# Mutating a minibinder against a CRP-like cAMP-binding protein

The target is a CRP-like cAMP-binding protein from Pseudonocardiaceae.

Target sequence: MRCDAGRVTGALCVTGNAGGVFHLCDGVVVAVESPGSPVAVVQDGAFAVAVGEVERCFVDESVDRAPRTADEGVASDLLLSETARRLDVLASLPFPLAPYRDRVVAAPGTEAAALTARQREIVAHATGRRTARDLAFVVGRSLYSVTVEISRMLGGGLLEIATPATSFGFSHWGLTSLRPRKAATQASGRFLDQSTSLPIRRRGEPGRHSGIV

Starting binder sequence: MRFTQLSEDVYIQVAGDEVRVFLFLPLSPAVVEGFRELAEELPVESLEGDLYEAEGEPWVDARIIFRVSSEEADELAEEVERRLREVIEELSR

Backbone model:
């Protein structure tokens, strides 16, 4: 961020997985909201946005938000520097973890008596269904701290990455084989005519899982 | 821009002219039918995802993007939320 963000009042909106909203007052970030962050701490929200997939960013200066007056904001430069530091820590770990994609399961032979309380809490919910983001929400802790702990537990053999079920053969394009069948009562036909500047076309097997339904 | 958390594993993001859904749900008749209805009745721009096997059963990990005018996005998001809550409720039975 190397622009006029230091003087902006409004919202910096970031789309993607998980995306978020940075609330600025005179270039000071006073809050960050993100589906990736279970806690309302600015540094934690910023990490949750930055560690994810960023698709679009835009500024909405018309957003008038009540700042959290009890919380001091973080200057944009300092927030960027701290976020970069956290990303560097994560990248330096020997088992890189994608907090929104990799799902973890307790390794065979993991004994609860040998774990810290935080590790036991993570292991109790690490059933192969949950990402680091999911676990952060379940335990109510920052995404950053949970991601680092899970990465260390992976390195120590306490957790394993759950493998996708490739036996079903699905791919992301297979699920996007939908063609618009009709506009519902909401004039959805405009979506077909107003595709983004990118020619995003997804084709796949529209086959229904009739044997499963 | 706003976010709505429907369950541990399902949330909706509304940003300008987009409504985005991120979900991880069991592959069940309720989920399959819910996806089909969304795709047939609402302006889906893309649907991406994978299948996982977890806890002995298949799961759908998906992202769904709807695109409409900014003026229509809130109404669409409310309808998407309503439909997804019905799916989630059926799974809880």
């Amino acid at each position: 961020m190397r622009c006029d963000a230091g003087r902006v009042t409004g919202a910096l909106c970031v789309t993607g997985n998980a995306g978020g909203v940075f609330h600025l007052c005179d270039g000071v970030v006073v809050a960050v909201e993100s589906p990736g962050s279970p806690v309302a701490v600015v540094q934690d929200g910023a990490f949750a946005v930055a560690v994810g997939e960023v698709e679009r960013c835009f500024v909405d200066e018309s957003v008038d938000r009540a700042p959290r007056t009890a919380d001091e904001g973080v200057a944009s430069d300092l927030l960027l520097s701290e976020t970069a530091r956290r990303l560097d820590v994560l990248a330096s770990l020997p088992f890189p973890l994608a907090p929104y994609r990799d799902r973890v399961v307790a390794a065979p032979g993991t004994e609860a008596a040998a774990l810290t309380a935080r590790q036991r809490e993570i292991v109790a919910h690490a059933t192969g269904r949950r990402t680091a983001r999911d676990l952060a929400f379940v335990v109510g802790r920052s995404l950053y701290s949970v991601t680092v702990e899970i990465s260390r537990m992976l390195g120590g053999g306490l957790l394993e990455i759950a493998t996708p079920a490739t036996s079903f053969g699905f791919s992301h394009w297979g699920l996007t084989s939908l063609r618009p069948r009709k506009a519902a009562t909401q004039a959805s036909g405009r979506f077909l005519d107003q595709s983004t500047s990118l020619p995003i076309r997804r084709r796949g097997e529209p086959g229904r899982h009739s044997g499963i339904v | 821009m706003r976010f709505t958390q429907l369950s541990e594993d399902v949330y909706i993001q509304v940003a300008g002219d987009e409504v985005r859904v991120f979900l991880f749900l069991p592959l069940s008749p309720a989920v399959v039918e819910g996806f089909r209805e969304l795709a047939e009745e609402l302006p889906v721009e893309s649907l991406e995802g994978d299948l996982y096997e977890a806890e002995g059963e298949p799961w759908v990990d998906a992202r769904i993007i709807f695109r409409v005018s900014s003026e229509e996005a809130d109404e669409l998001a409310e309808e998407v939320e309503r439909r997804l809550r019905e799916v989630i409720e059926e799974l809880s039975r």

No experiment stands behind the structures or binding outcomes that follow; all are computed predictions.

## D to F at position 9, W to Y at position 59

In the starting binder, our first parent, loop residue D9 forms a salt bridge with target R129 but lies near the like charge of target D134. Binder W59, on strand 5, packs against R129 too.

The predicted verdict on this pair is greatly improved binding, and the mutant becomes the parent. F9 lies against target R129, R130 and D134, while Y59 keeps the packing on R129 and adds a hydrogen bond to it. Relief of charge repulsion and aromatic packing on arginines are plausible reasons, though neither mutation can be credited alone.

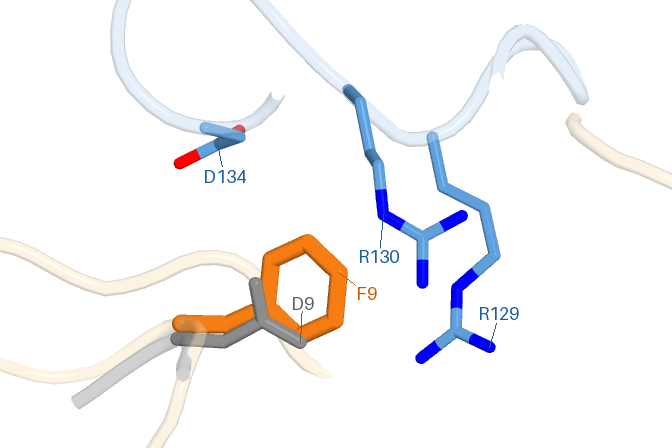
D to F at position 9, with the old side chain gray, the new one orange and target R129, R130 and D134 blue. The close-ups each come from a single predicted structure, whose polar contacts are dashed; the description keeps to bonds found in a majority of the models.

## G to L at position 49, E to D at position 55

Binder G49, on strand 4, only grazes target F168. The binder's loop residue E55 hydrogen-bonds to target T127 and packs against T127 and R129.

These mutations are predicted to make the binder bind worse, so the parent stays. L49 reaches target L175, but D55 hardly meets T127. The shorter acid probably cannot span the gap, although the leucine may share the blame.

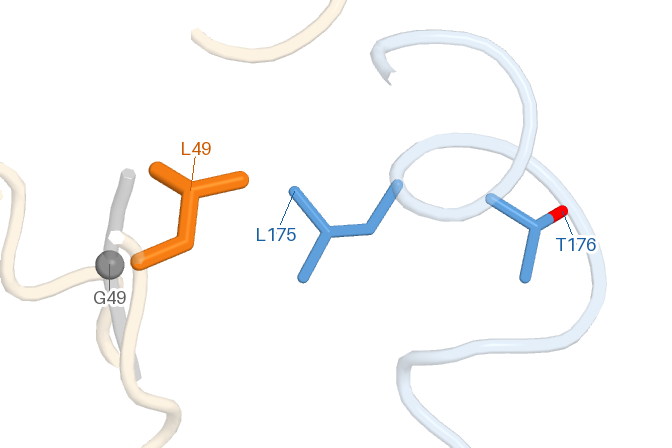
G to L at position 49, with target L175 and T176.

## E to Q at position 55, D to Y at position 61

This mutant changes binder E55, the partner of target T127, along with D61 on strand 5, which forms a salt bridge with target R103.

In this variant, predicted recognition of the target is far poorer, and both mutations are dropped. Q55 loses the hydrogen bond, and Y61 trades its salt bridge for packing on target R101. Removing two acids likely suits this arginine-rich surface badly.

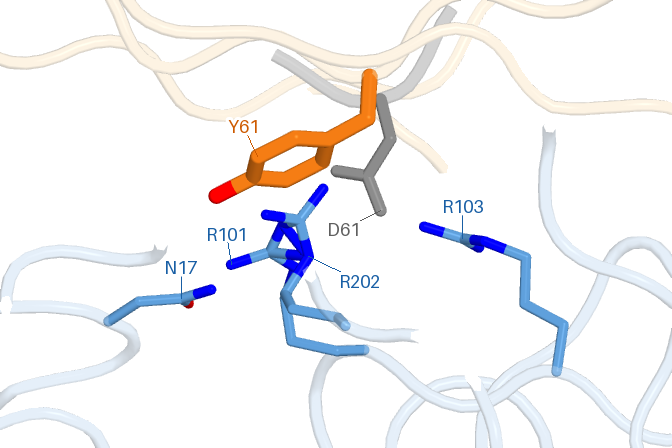
D to Y at position 61, with target N17, R101, R103 and R202.

## L to F at position 27, E to R at position 33

Neither binder L27, in a loop, nor binder E33, on helix 1, touches the target consistently.

The mutant shows essentially unchanged predicted binding and is not kept. F27 meets target F170, while R33 finds no partner. The pose shifts and binder Y59 loses its hydrogen bond to target R129, so gains and losses may cancel.

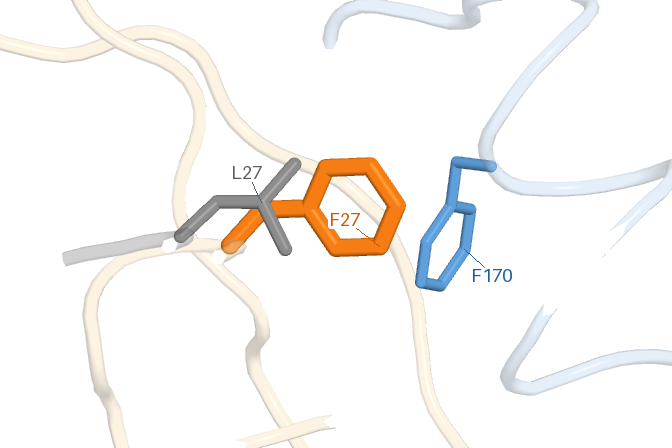
L to F at position 27, with target F170.

## M to S at position 1

The binder's N-terminal M1 rests on target strand residues C13, V14, T15 and V21.

Relative to the parent, serine here is predicted to make a far poorer binder, so methionine stays. S1 only brushes the target, and binder F3 loses its hold on target G19, G20 and V21. A long nonpolar side chain seems to anchor this corner and help seat its neighbour. Even a terminal residue can matter greatly.

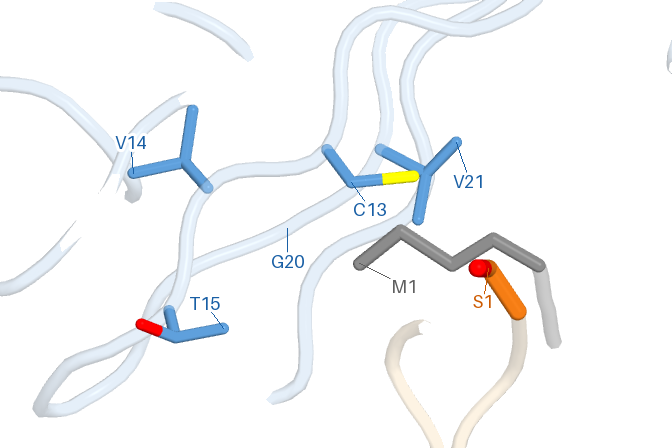
M to S at position 1, with target C13, V14, T15, G20 and V21.

## E to K at position 33, L to M at position 47

In the current parent, binder E33 and strand 4 residue L47 have no lasting contact with the target.

The computed verdict is roughly unchanged binding, and the parent stands. K33 remains unengaged, while M47 settles against target L175 without evident benefit. Both charge reversals at position 33 appear tolerated, probably because it lies outside the interface.

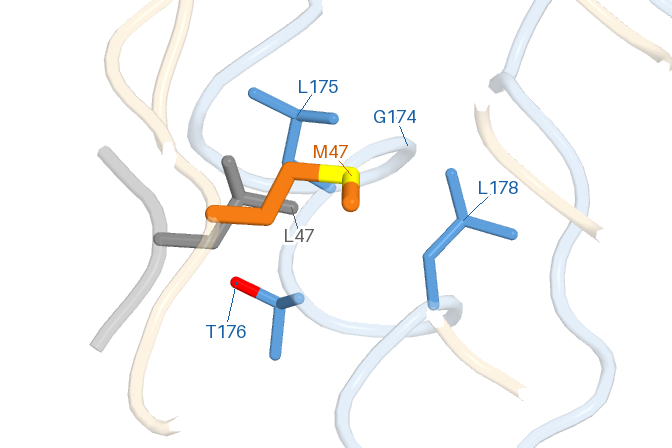
L to M at position 47, with target G174, L175, T176 and L178.

## F to Y at position 22

Binder F22, on strand 3, packs against N17 in a target loop.

This mutation is predicted to make the binder bind better, and the mutant becomes the new parent. Y22 contacts target G16 as well as N17 and hydrogen-bonds to the N17 backbone. The likely advantage is that tyrosine keeps the ring while adding a hydroxyl within reach of a partner. In the shifted pose, binder A15 also meets target F58.

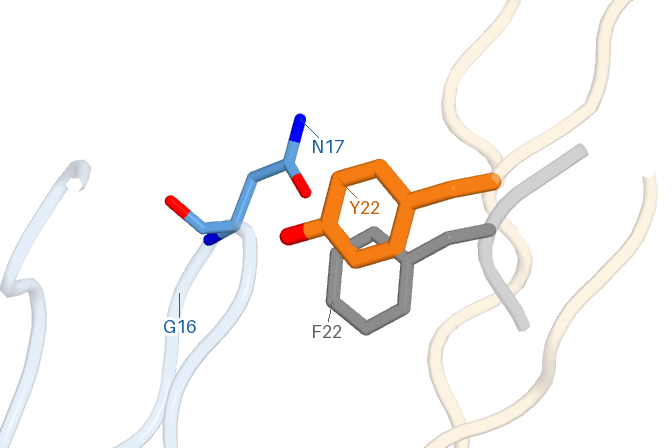
F to Y at position 22, with target G16 and N17.

## E to R at position 18

Binder E18, on strand 3, makes only glancing contact with target T15 and R56.

In this variant, modelled recognition is intact but no better, so E18 stays. R18 puts a positive charge near target R56, and binder R63 loses a salt bridge to target E55. Both look unfavourable, so the contacts do not explain the tolerance.

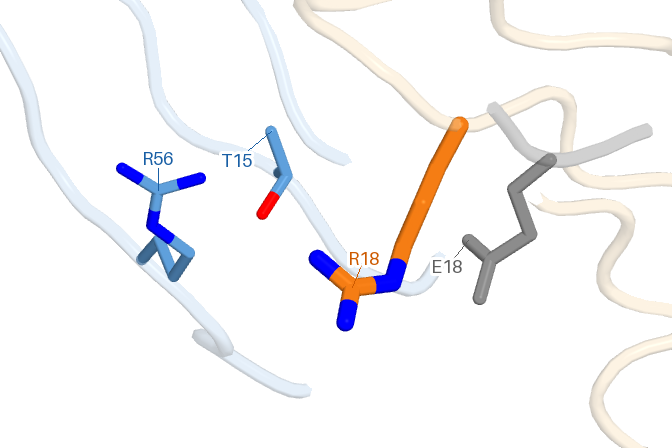
E to R at position 18, with target T15 and R56.

## A to E at position 15

Binder A15, on strand 2, sits against the ring of target F58.

The mutant shows far poorer predicted binding and is discarded. E15 touches both T15 and F58 of the target, but binder D17 loses its salt bridge to target R56. A larger, charged side chain probably fits badly beside the nonpolar ring and disturbs its neighbours.

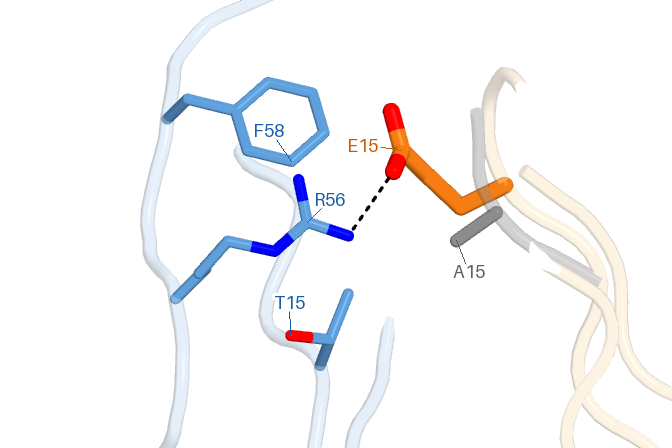
A to E at position 15, with target T15, R56 and F58.

## S to D at position 69

Binder S69 lies in a loop with no regular target partner.

Relative to the parent, this mutation is expected to give an equivalent binder, and it is not retained. D69 finds no partner either, so its charge is presumably too remote to matter.

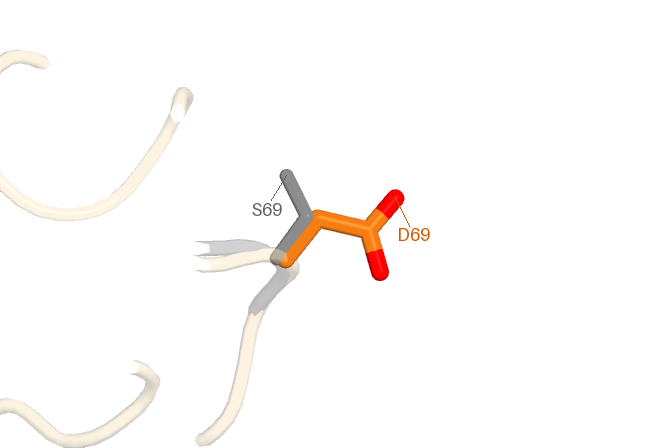
S to D at position 69, with the old binder laid onto the new pose and no target residue close enough to draw.

## F to Y at position 9, Y to Q at position 52

Binder F9 covers target R129, R130 and D134. Binder Y52, on strand 4, lies against target R103, T163 and P164.

The predicted verdict is greatly reduced binding, and the parent stays. Y9 keeps both arginines but loses D134, while Q52 only skims its site. Losing the broad ring at position 52 is a plausible cause, but the two effects cannot be separated.

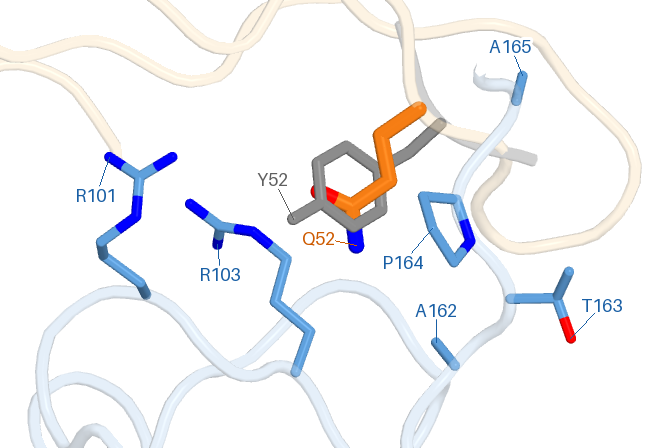
Y to Q at position 52, with target residues including R103, T163, P164 and A165.

## E to T at position 48, L to I at position 51

On binder strand 4, E48 grazes target F170. L51 packs against target F170 and W173 and makes a backbone-to-backbone hydrogen bond with target A165.

With these mutations the binder is predicted to bind no differently, and neither is kept. T48 remains peripheral. I51 retains the backbone bond, adds another to target T166, and now packs against T166 and F168. This target loop may accept alternative packing arrangements about equally.

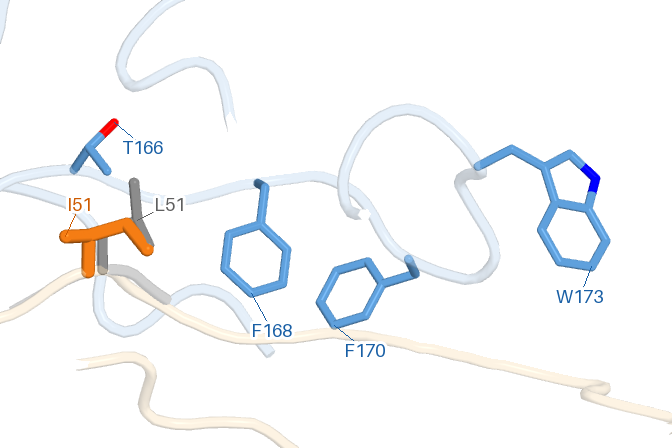
L to I at position 51, with target T166, F168, F170 and W173.

## E to T at position 48, D to E at position 50

Binder E48 and D50, both on strand 4, lightly touch target F170 and R101, respectively.

In this variant, predicted recognition is about the same, so the parent remains. T48 makes no stable contact, whereas E50 forms a salt bridge with target R101 and rests against R201. An ion pair can gain little over hydrated charges, which may be the case here.

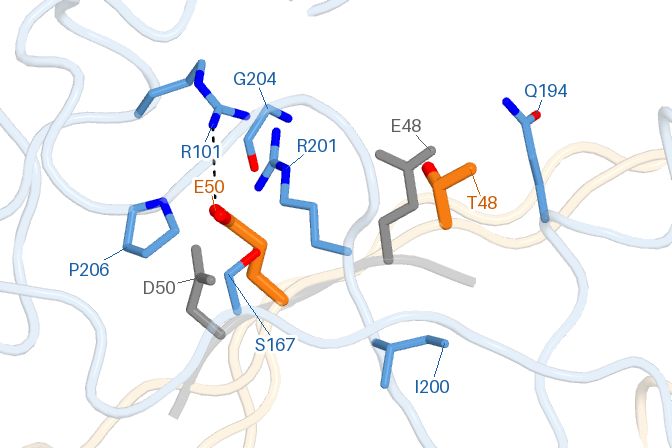
D to E at position 50 and E to T at position 48, with target residues including R101, S167 and R201.

## V to Q at position 32, D to E at position 50

Binder V32, on helix 1, just reaches target L175, much as binder D50 just reaches target R101.

The mutant shows about the same computed binding and is set aside. Q32 hydrogen-bonds to target W173, and E50 forms salt bridges with target R101 and R181. These new interactions may only repay the cost of displacing water and ordering long side chains.

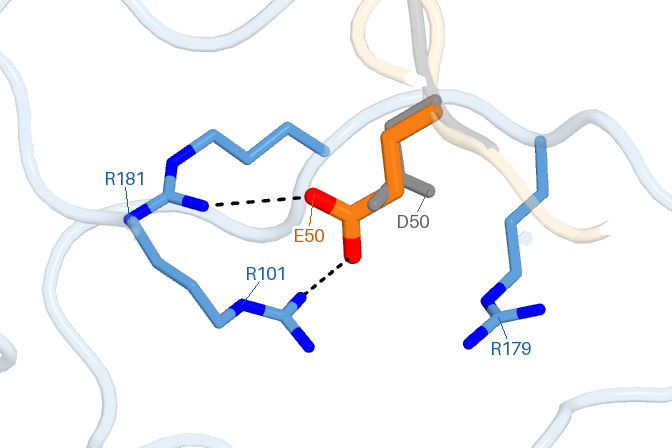
D to E at position 50, with target R101, R179 and R181 and the old binder laid onto the new pose.

## F to P at position 24, Y to R at position 52

Binder F24, on strand 3, lies against target R103 and R129. Binder Y52 also contacts R103, along with target T163 and P164.

Relative to the parent, this is predicted to be a far poorer binder, and it is dropped. P24 scarcely reaches R103. R52 hydrogen-bonds to the backbone of target R101 but brings a like charge beside R103. Lost aromatic packing, repulsion and a proline within a strand could all contribute.

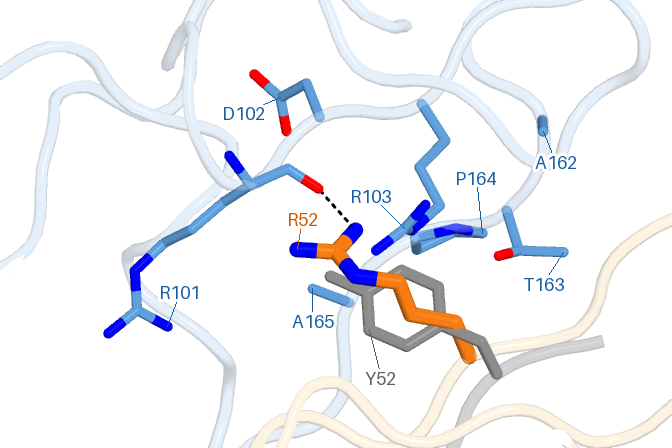
Y to R at position 52, with target residues including R101, R103, P164 and A165.

## V to Q at position 32

Binder V32, in marginal contact with target L175, now changes alone.

The predicted verdict is essentially unchanged binding, and valine stays. This time Q32 has no consistent partner, suggesting that its earlier hydrogen bond to target W173 is incidental to that pose.

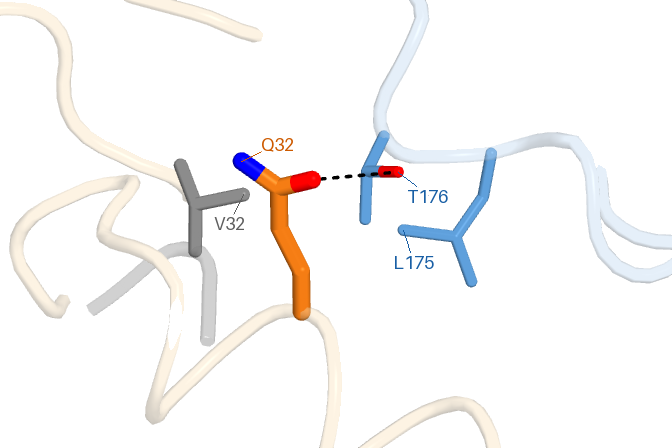
V to Q at position 32, with target L175 and T176.

## F to Q at position 24, R to I at position 67

Binder F24 contacts target R103 and R129, while R67, on binder strand 5, sits near the like charge of target R56.

These mutations are predicted to make the binder bind worse, so the parent stands. Q24 still touches both arginines and adds hydrogen bonds to R129, while I67 removes the repulsion and makes no stable contact. These local changes do not explain the loss. The ring may be worth more than the hydrogen bonds, but neither mutation is tested alone.

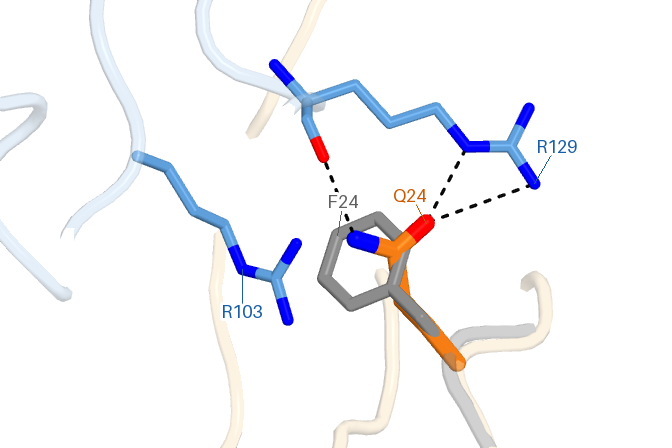
F to Q at position 24, with target R103 and R129 and the old binder laid onto the new pose.

## Y to N at position 11, F to P at position 24

Binder Y11, on strand 2, hydrogen-bonds to target N17 and packs against P35 and R133. Binder F24 spans target R103 and R129.

In this variant, predicted recognition is far poorer, and the parent is kept. N11 only grazes P35, and P24 hardly touches either arginine. Removing two rings probably leaves the interface poorly packed, and proline, lacking a backbone NH, may also disrupt the sheet.

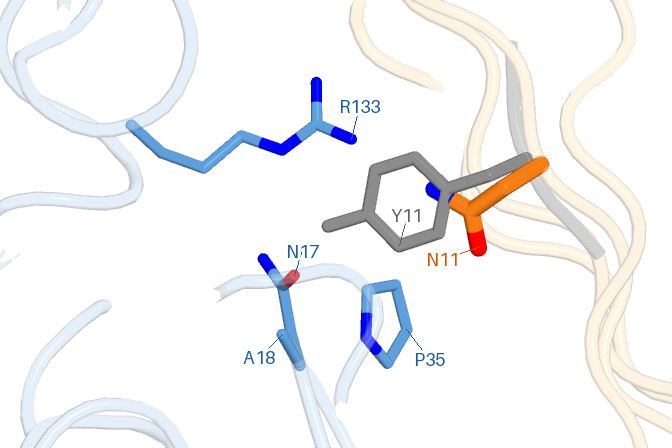
Y to N at position 11, with target N17, A18, P35 and R133.

## The final design

The best design carries D to F at position 9, F to Y at position 22 and W to Y at position 59. It is predicted to bind far better than the starting binder.

Final sequence: MRFTQLSEFVYIQVAGDEVRVYLFLPLSPAVVEGFRELAEELPVESLEGDLYEAEGEPYVDARIIFRVSSEEADELAEEVERRLREVIEELSR

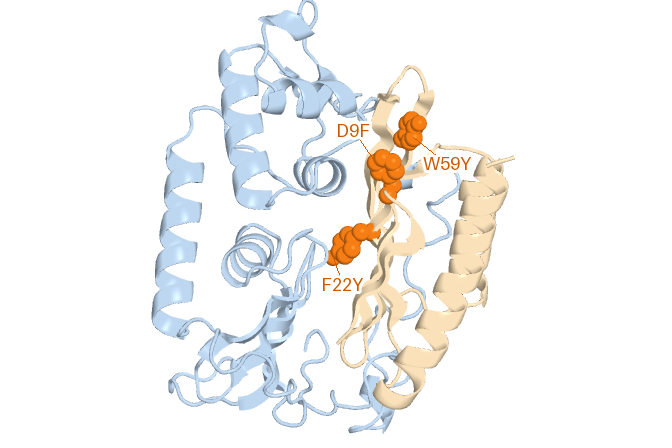
The final complex, with the target pale blue, the binder pale orange and the side chains that differ from the start as orange spheres.

## What this target wants from a binder

Around target R103, R129, R130 and R133, the predictions favour aromatic side chains, supplied by binder F9, Y11, F24, Y52 and Y59. They also favour well-placed acids: binder E55 reaching target T127, and binder D61 pairing with target R103. All this evidence comes from double mutants, so each position's share is uncertain.

Single mutants speak more clearly. They favour a long nonpolar side chain at binder position 1 against target C13, V14 and V21, a small uncharged one at position 15 beside target F58, and tyrosine at position 22 to reach the backbone of target N17.

The predictions argue against serine at binder position 1, glutamate at 15, proline at 24, stripping away the interface rings, and probably an acid beside target D134. Extra contacts from binder positions 27, 32, 47 and 50 bring no clear predicted gain, so preserving the central packing appears more useful than adding contacts around it.